# Substitutions in an antibody Fv against bacterioferritin

The target was bacterioferritin from Eubacteriales.

Target sequence: MAVTSNHVIYRGYTDSSPYPPIRIQAPNKDYANILMDDLAGPKGEFTAMIMYFYQHNMAGKDSGDYGAVIMRIAIAELHHMDILTAVIRKLGGNPQFRGSSKSNKRYWNANSVSYSQDLCKSLKIALEGENHAIEAYENHIQIIEDPNIKNILTRIVVDEKLHKNYITQMIEKYCT

Starting Fv, numbered sequentially along each chain: VH: EVQLVESGGGLIQPGGSLRLSCAASGLSIKNLDVHWVRQAPGKGLEWVSVLNFQGNAYYADSVKGRFTISRNNSKNTLYLQMNSLRAEDTAIYYCARSFAGRLDSWGQGTLVTVSS VL: DIQMTQSPSSVSASVGDRVTITCRASQGIDNELAWYQQKPGKAPQLLIYAADSLESGVPPRFSGSGSGTDFTLTITSLQPEDFASYYCQQSYNRRRWTFGGGTKVEIK

Predicted structure:
């Protein structure tokens, strides 16, 4: 971690409610493939986590709390990756960092990340990413019939809405 | 920018009820985490309650069960309903908005006096 | 609840003095600590957040430090407008915020 020192220990921005147990009804590779897109598709959790990590490390002194807030969001995205990986394994998938058969079989690529250093542009890109994540998860909740997986994804969406709210407030503070 | 204005304070007898209002401007109240913080005369600050942007309410033990925080989005106003008031509830009540662990906007406060 | 213990409860100081105020949490709170200044008859104002980050418009003579349980607010050259009460506050428990008892800085 490229903190201003290695002394700062960040906690992820997650809702206070616990994550549901990692359970499934039955192995299902179609469901595993859906979750692979959430994990490491071009707009999935890995892209968000790495992009927020970059934004944190490039944040200037004049950005107020932006650097700290975005890092805490990145840590929450890593928790989501951990959860998704556990579910994918139980479903019979191999959680390699690549999209499902619907997108393509290429490994995740750093070109999925925006490297903007403009505070306002970076915040707007982050907001677009959170909106996309919420929309994607809500669609997958409708498609997947396993109630255990629905509960897990629903809980992740609660975190994404929290992230959206923080980013929206930062846009108002820094971009207007 | 966020601006908060409290009202509804006054003199009330023990056991009575009072509703405080906090009118917000600059943002919709539904997008804010808003707190009540009180200060008894000559004493320090005491956190009372928060209503977060998701609509969840939390309270200090000293007021739990007697106070209710709520909002009216169409009036852009936060409320604190105070029931079963006690002399120790006498304080200036501040409305404050939080962001990322800090109270960065405060109202000027409204005085509540609970006395016979 | 997380108890926040400030010391001293008051300090008498002269203009130009260095003043140090401490705040101790009853458990680890990482860096989730803020400092407030309150002048008589006025609402509190945010000085420092995240233990060591200065709020916009706050003079650079104010600084914060610490992590875990022990935190310090320092005023490096006290000015007439700094005679006020100072409070720390934890947000580690997002459902139950608490303030320290306050420190009154008085002119000597």
């Amino acid at each position: 971690m490229a903190v201003t020192s290695n002394h700062v220990i960040y906690r992820g921005y997650t809702d206070s409610s616990p994550y549901p147990p990692i359970r499934i009804q039955a192995p299902n590779k179609d469901y595993a493939n859906i979750l692979m897109d959430d994990l490491a598709g071009p707009k999935g959790e890995f892209t968000a986590m790495i992009m927020y990590f970059y934004q944190h490390n490039m944040a200037g002194k004049d950005s107020g709390d932006y650097g700290a807030v975005i890092m805490r969001i990145a840590i929450a995205e890593l928790h989501h990756m951990d959860i998704l990986t556990a579910v994918i394994r139980k479903l019979g998938g191999n959680p390699q960092f690549r999209g499902s058969s619907k997108s393509n079989k290429r490994y995740w690529n750093a070109n999925s990340v925006s490297y903007s250093q403009d505070l306002c542009k970076s915040l707007k890109i982050a907001l677009e990413g959170e909106n996309h994540a919420i929309e994607a998860y809500e669609n997958h909740i409708q498609i997947i019939e396993d109630p255990n997986i629905k509960n897990i994804l629903t809980r992740i969406v609660v975190d994404e809405k929290l992230h959206k709210n923080y980013i929206t407030q930062m846009i108002e503070k820094y971009c207007t | 920018e966020v601006q908060l204005v409290e009202s509804g304070g006054g003199l009330i007898q023990p056991g009575g009820s009072l509703r405080l209002s906090c009118a917000a401007s600059g943002l919709s109240i539904k997008n804010l985490d808003v707190h009540w913080v009180r200060q008894a005369p000559g004493k320090g600050l005491e956190w009372v309650s928060v209503l977060n942007f998701q609509g969840n309410a939390y309270y200090a033990d000293s007021v739990k069960g007697r106070f209710t925080i709520s909002r009216n989005n169409s009036k852009n106003t936060l409320y604190l309903q105070m029931n079963s008031l006690r002399a120790e509830d006498t304080a200036i009540y501040y409305c404050a908005r939080s962001f990322a662990g800090r109270l960065d906007s405060w109202g000027q406060g409204t005085l509540v006096t609970v006395s016979s | 609840d997380i108890q926040m213990t400030q010391s001293p409860s008051s300090v008498s100081a002269s203009v130009g003095d260095r003043v140090t105020i401490t705040c101790r949490a009853s458990q680890g709170i990482d860096n989730e600590l803020a400092w407030y200044q309150q002048k008589p008859g006025k609402a509190p104002q945010l000085l420092i957040y995240a233990a060591d980050s200065l709020e916009s418009g706050v003079p650079p003579r104010f600084s914060g430090s610490g992590s875990g349980t022990d935190f310090t607010l320092t005023i490096t050259s006290l000015q007439p407008e700094d005679f006020a009460s100072y409070y720390c506050q934890q947000s580690y428990n997002r459902r139950r915020w608490t303030f320290g008892g306050g420190t009154k800085v008085e002119i000597k």

All structures and outcomes here were computed predictions, not experimental measurements.

## The CDR3 loops and CDR-L1

Round 1 changed heavy-chain Arg102 to Gln. The arginine had formed a salt bridge with target Asp65, close to target Lys173. The variant was predicted to bind less avidly than its parent, the starting design, and was dropped. It had no reliable pose, but neutral glutamine probably gave up a useful charge pair.

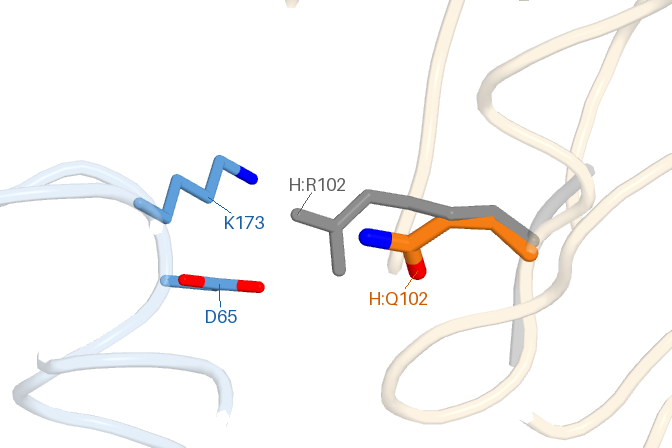
Heavy-chain Arg102 to Gln, with the old side chain gray, the new one orange, and target Asp65 and Lys173 blue. Throughout, dashed lines are the polar contacts of just the one model drawn; the text follows the consensus of the predictions, so the two can differ.

Round 2 combined heavy-chain Phe99 to Val, light-chain Asp30 to Asn and light-chain Arg94 to Tyr. Phe99 had rested against target Asp65, Tyr166, Gln169 and Met170, Asp30 had grazed target Ile9 and Arg11, and Arg94 had hydrogen-bonded to the target Thr14 backbone. The set seemed to leave predicted affinity far lower. No dependable pose emerged, and the effects could not be separated.

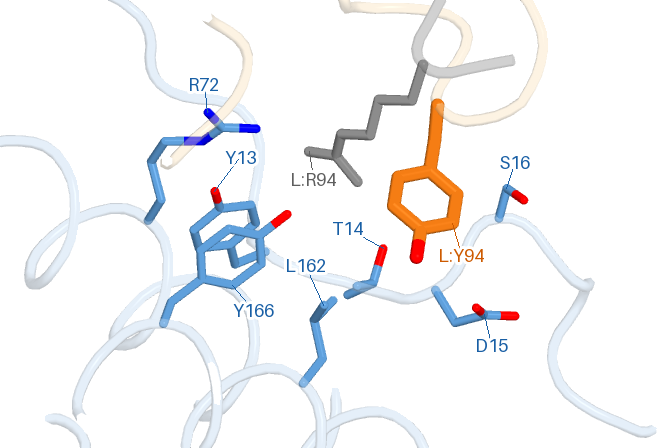
Light-chain Arg94 to Tyr, with target residues including Thr14, Ser16 and Arg72.

Round 3 changed only heavy-chain Phe99 to Ile, replacing the ring beside target Tyr166 and Met170. This binder fell far short of the parent in predicted binding. Its placement was uncertain, but a smaller, branched side chain probably could not cover the same helical surface, despite being hydrophobic.

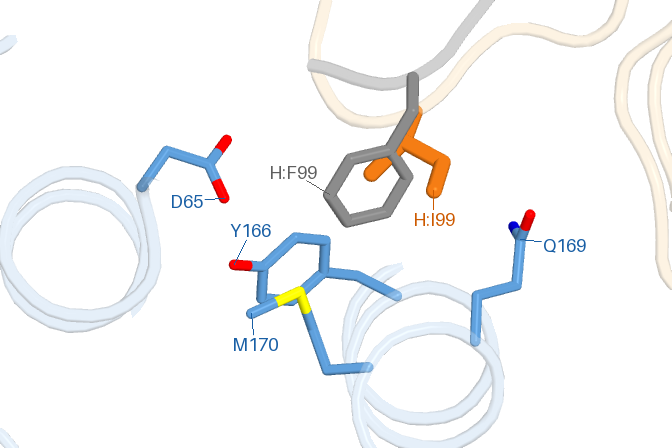
Heavy-chain Phe99 to Ile, with target Asp65, Tyr166, Gln169 and Met170.

## The heavy-chain loops and CDR-L3

Round 4 changed heavy-chain Asn31 to Leu. The asparagine had made a backbone hydrogen bond to target Gln169. Were the binder to adopt leucine, the prediction ran, binding would improve, and this variant became the parent. The Leu31 backbone bonded to both target Asn165 and Gln169, and light-chain Arg95 gained a hydrogen bond to target Ser16. Leucine may have helped by seating the loop better against the helix.

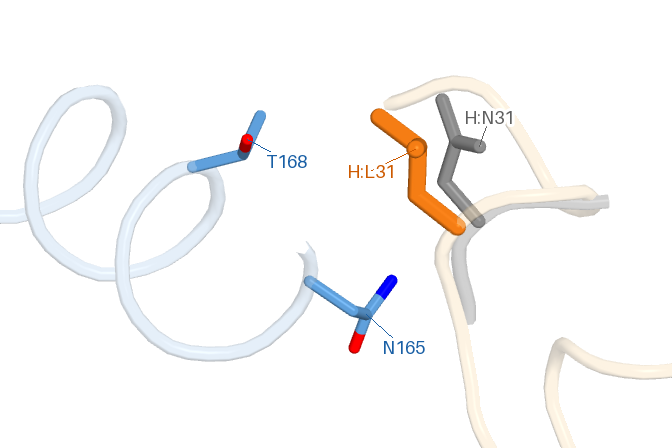
Heavy-chain Asn31 to Leu, with target Asn165 and Thr168.

Round 5 combined heavy-chain Gln54 to Gly, heavy-chain Arg102 to His and light-chain Arg94 to His. Gln54 had skimmed target Asp15, Val158 and Lys161, while the arginines had engaged target Asp65 and Thr14, respectively. Basically, the set pushed predicted binding sharply downward. No trustworthy pose resulted. Mostly neutral histidine may have weakened the pairing with target Asp65, though that was not isolated.

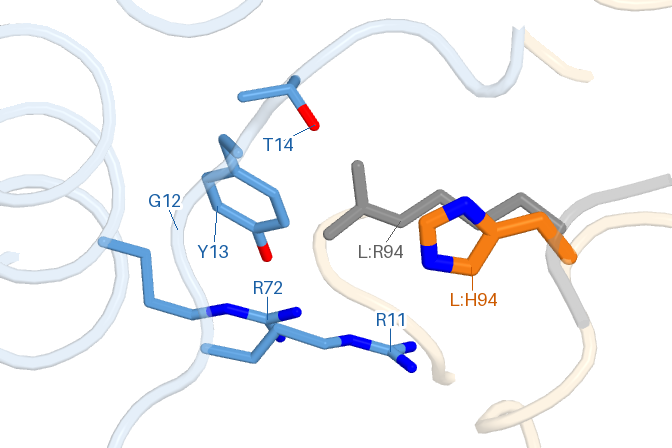
Light-chain Arg94 to His, with target residues including Arg11, Thr14 and Arg72.

Round 6 changed light-chain Arg94 to Glu. The arginine had bonded to the target Thr14 backbone while lying near the like charges of target Arg11 and Arg72. The variant was expected to bind less avidly than the parent. Glu94 only brushed target Ser16, and light-chain Glu32 lost its salt bridge to target Arg72. In this parent, reversing the charge apparently cost contacts without finding a partner.

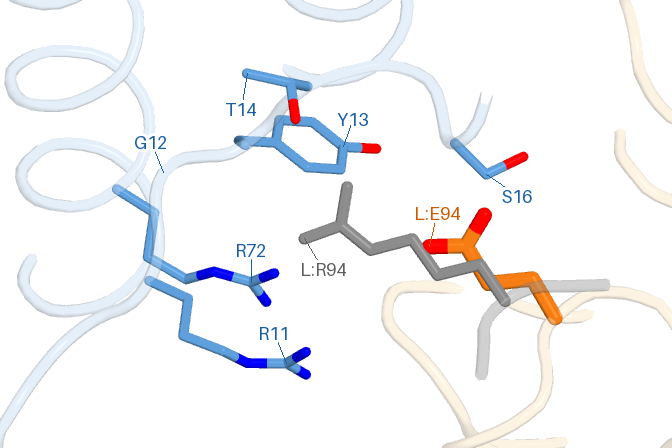
Light-chain Arg94 to Glu, with target residues including Arg11, Thr14, Ser16 and Arg72.

## The light-chain framework and CDR-H3

Round 7 changed light-chain Tyr49 to Phe, at a framework position lying against target Asp65. This seemed to leave predicted affinity about where it was, and the parent was kept. Phe49 contacted target Gly64 and Asp65, while light-chain Tyr92 lost its backbone hydrogen bond to target Arg11. The Tyr49 hydroxyl appeared dispensable.

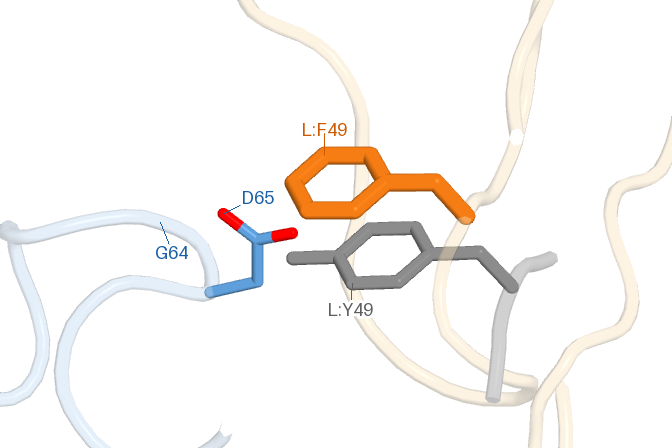
Light-chain Tyr49 to Phe, with target Gly64 and Asp65.

Round 8 combined heavy-chain Arg102 to Ser, heavy-chain Asp104 to Gly and light-chain Arg94 to Tyr. The arginines had held target Asp65 and Thr14, and Asp104 had just reached target Lys173. This binder greatly underperformed the parent in predicted binding. It could not be placed reliably, but losing the arginines plausibly contributed, since each had been costly to replace alone.

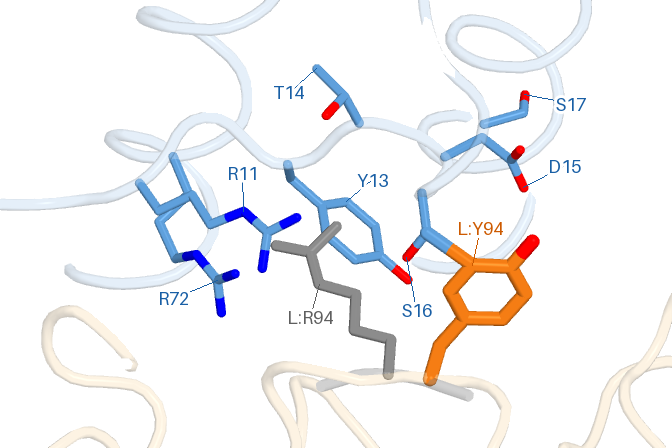
Light-chain Arg94 to Tyr, with target residues including Arg11, Thr14 and Arg72.

Round 9 combined heavy-chain Phe99 to Gly, light-chain Asn31 to Tyr and light-chain Tyr92 to Ile. Phe99 had covered the patch around target Tyr166, Asn31 had hydrogen-bonded to target Arg72, and Tyr92 had held target Arg11 through packing and a backbone hydrogen bond. Were the binder to take all three, the predicted result would be a large loss of binding. The pose was unresolved, and removal of the Phe99 ring was a likely but unproven contributor.

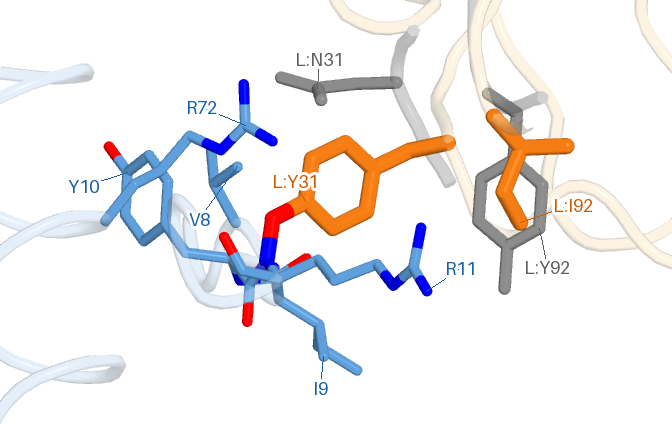
Light-chain Asn31 to Tyr and Tyr92 to Ile, with target residues including Tyr10, Arg11 and Arg72.

## CDR-H2, CDR-L1 and the target's arginines

Round 10 combined heavy-chain Phe53 to Pro, heavy-chain Tyr58 to Leu and light-chain Glu32 to Tyr. Phe53 had leaned on target Leu162 and Asn165, Tyr58 had lacked a consistent contact, and Glu32 had paired with target Arg72. In short, these substitutions drove predicted binding far down. No reliable structure showed why, though lost packing, a proline-distorted loop or the missing salt bridge could each have mattered.

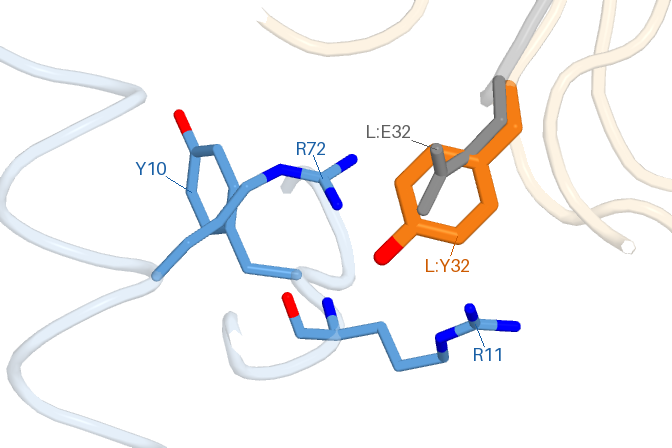
Light-chain Glu32 to Tyr, with the variant laid onto the earlier design's pose beside target Tyr10, Arg11 and Arg72.

Round 11 changed light-chain Asp30 to Leu. The aspartate had made only glancing contact with target Arg11. The variant was predicted to bind far more avidly than the parent and replaced it. Leu30 settled against target Arg11 in a shifted pose. Heavy-chain Leu27 reached target Gln169, and heavy-chain Ser28 hydrogen-bonded to target Glu172. Meanwhile, heavy-chain Phe99 left target Met170, and heavy-chain Arg102 lost both its salt bridge to target Asp65 and its proximity to target Lys173. Arginine's long side chain offers nonpolar surface, which leucine probably used better than a poorly placed acid.

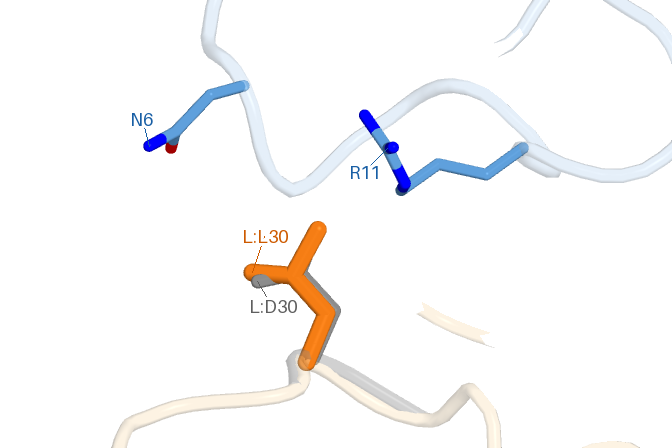
Light-chain Asp30 to Leu, with the old binder laid onto the new pose beside target Asn6 and Arg11.

Round 12 changed light-chain Glu32 to Tyr alone. In this parent, the glutamate had lain against target Arg11 and formed a salt bridge with it. Tyrosine seemed to leave predicted affinity lower. It contacted target Arg11 and Arg72 and hydrogen-bonded to both, to Arg11 through the backbone. The pose moved, restoring the heavy-chain Arg102 salt bridge but breaking the heavy-chain Ser28 bonds to target Glu172. Neutral contacts apparently could not replace a negative charge beside these arginines.

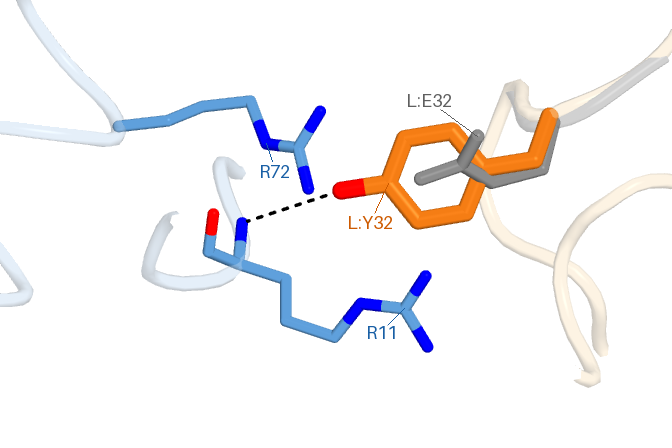
Light-chain Glu32 to Tyr, with the old binder laid onto the new pose beside target Arg11 and Arg72.

## The CDR1 and CDR3 loops of both chains

Round 13 combined heavy-chain Leu31 to Asn, light-chain Glu32 to Asp and light-chain Arg94 to Gly. Besides its backbone bonds, Leu31 had contacted target Thr168, Gln169 and Glu172. Glu32 had paired with target Arg11, and Arg94 had bonded to that residue's backbone and touched target Ser16. This binder trailed the parent by far in predicted binding. In an altered pose, Asn31 kept only the bond to target Asn165, Asp32 retained the salt bridge, and Gly94 made no lasting contact. Losses along CDR-H1 and CDR-L3 probably outweighed new CDR-H2 contacts with target Val158 and Lys161.

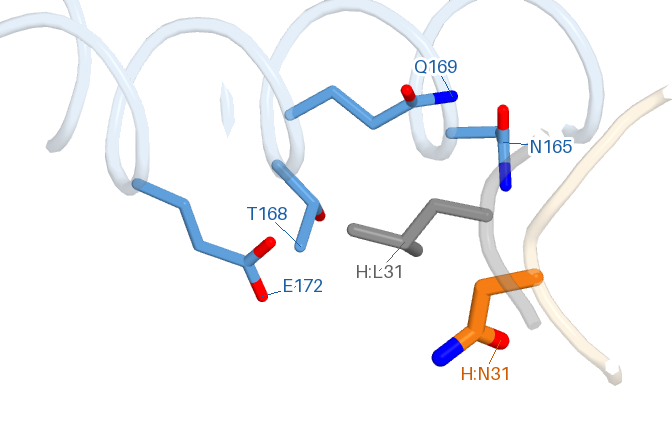
Heavy-chain Leu31 to Asn, with target Asn165, Thr168, Gln169 and Glu172.

Round 14 combined heavy-chain Ser28 to Ala, heavy-chain Ala100 to Val and light-chain Arg94 to Glu. Ser28 had bonded to target Glu172, Ala100 had sat against target Gly12 and Tyr13, and Arg94 had engaged target Arg11 and Ser16. Were the binder to carry all three, predicted binding would improve, so this became the parent. The pose shifted and Ala28 lost contact, but Val100 nestled among target Tyr13, Val69 and Tyr166, and Glu94 formed a salt bridge with target Arg11. Heavy-chain Arg102 again paired with target Asp65, and light-chain Glu32 with target Arg72. Fuller packing and better charge matching may both have helped, though neither was isolated. Unlike in round 6, Glu94 found a partner, suggesting that its value depended on the surrounding sequence.

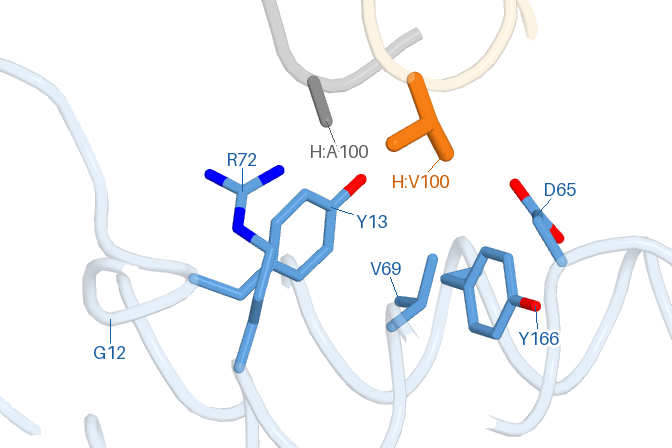
Heavy-chain Ala100 to Val, with target residues including Tyr13, Val69 and Tyr166.

Round 15 combined heavy-chain Leu27 to Phe, light-chain Leu30 to Ile and light-chain Tyr92 to Asp. Leu27 had touched target Glu172, and the other two had pressed against target Arg11. Basically, the set pushed predicted binding steeply downward. No credible pose emerged, so disrupted packing around target Arg11 remained only a possible cause.

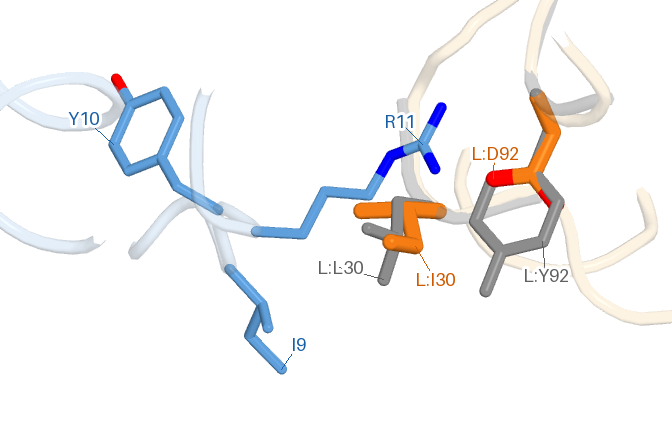
Light-chain Leu30 to Ile and Tyr92 to Asp, with the variant laid onto the earlier design's pose beside target Ile9, Tyr10 and Arg11.

## The whole interface

The best design came from round 14 and was predicted to bind far better than the start. It carried heavy-chain Ala28, Leu31 and Val100, with light-chain Leu30 and Glu94.

Final sequence: VH: EVQLVESGGGLIQPGGSLRLSCAASGLAIKLLDVHWVRQAPGKGLEWVSVLNFQGNAYYADSVKGRFTISRNNSKNTLYLQMNSLRAEDTAIYYCARSFVGRLDSWGQGTLVTVSS VL: DIQMTQSPSSVSASVGDRVTITCRASQGILNELAWYQQKPGKAPQLLIYAADSLESGVPPRFSGSGSGTDFTLTITSLQPEDFASYYCQQSYNERRWTFGGGTKVEIK

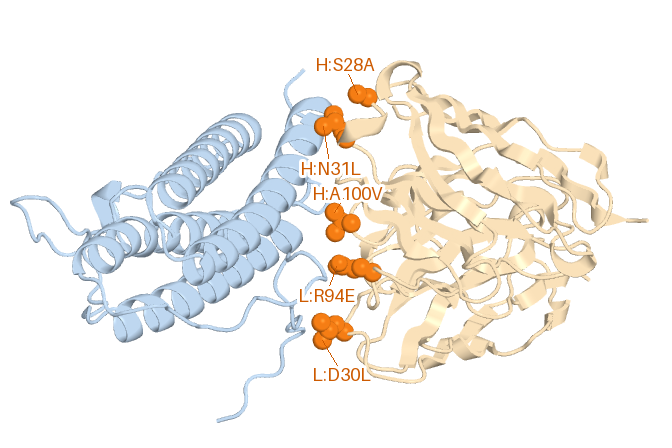
The final complex, with the target pale blue, the binder pale orange and side chains that differ from the start as orange spheres.

Along the target's helices, the predictions favored an aromatic ring at heavy-chain 99 against target Tyr166, Gln169 and Met170, leucine at heavy-chain 31, and arginine at heavy-chain 102 near target Asp65. Valine at heavy-chain 100 added nonpolar packing, though it was tested only in combination. Heavy-chain Phe53 and Arg97 also held this face, but neither was varied alone.

Around target Arg11 and Arg72, the predictions favored packing together with well-placed negative charge: leucine at light-chain 30, glutamate at light-chain 32 and, less certainly, tyrosine at light-chain 92. Glutamate at light-chain 94 was favored only within a combination where it reached target Arg11.

The changes to avoid, by these predictions, were shrinking heavy-chain Phe99, neutralizing heavy-chain Arg102 or light-chain Glu32, and placing acids near the target's arginines where they could not form a salt bridge.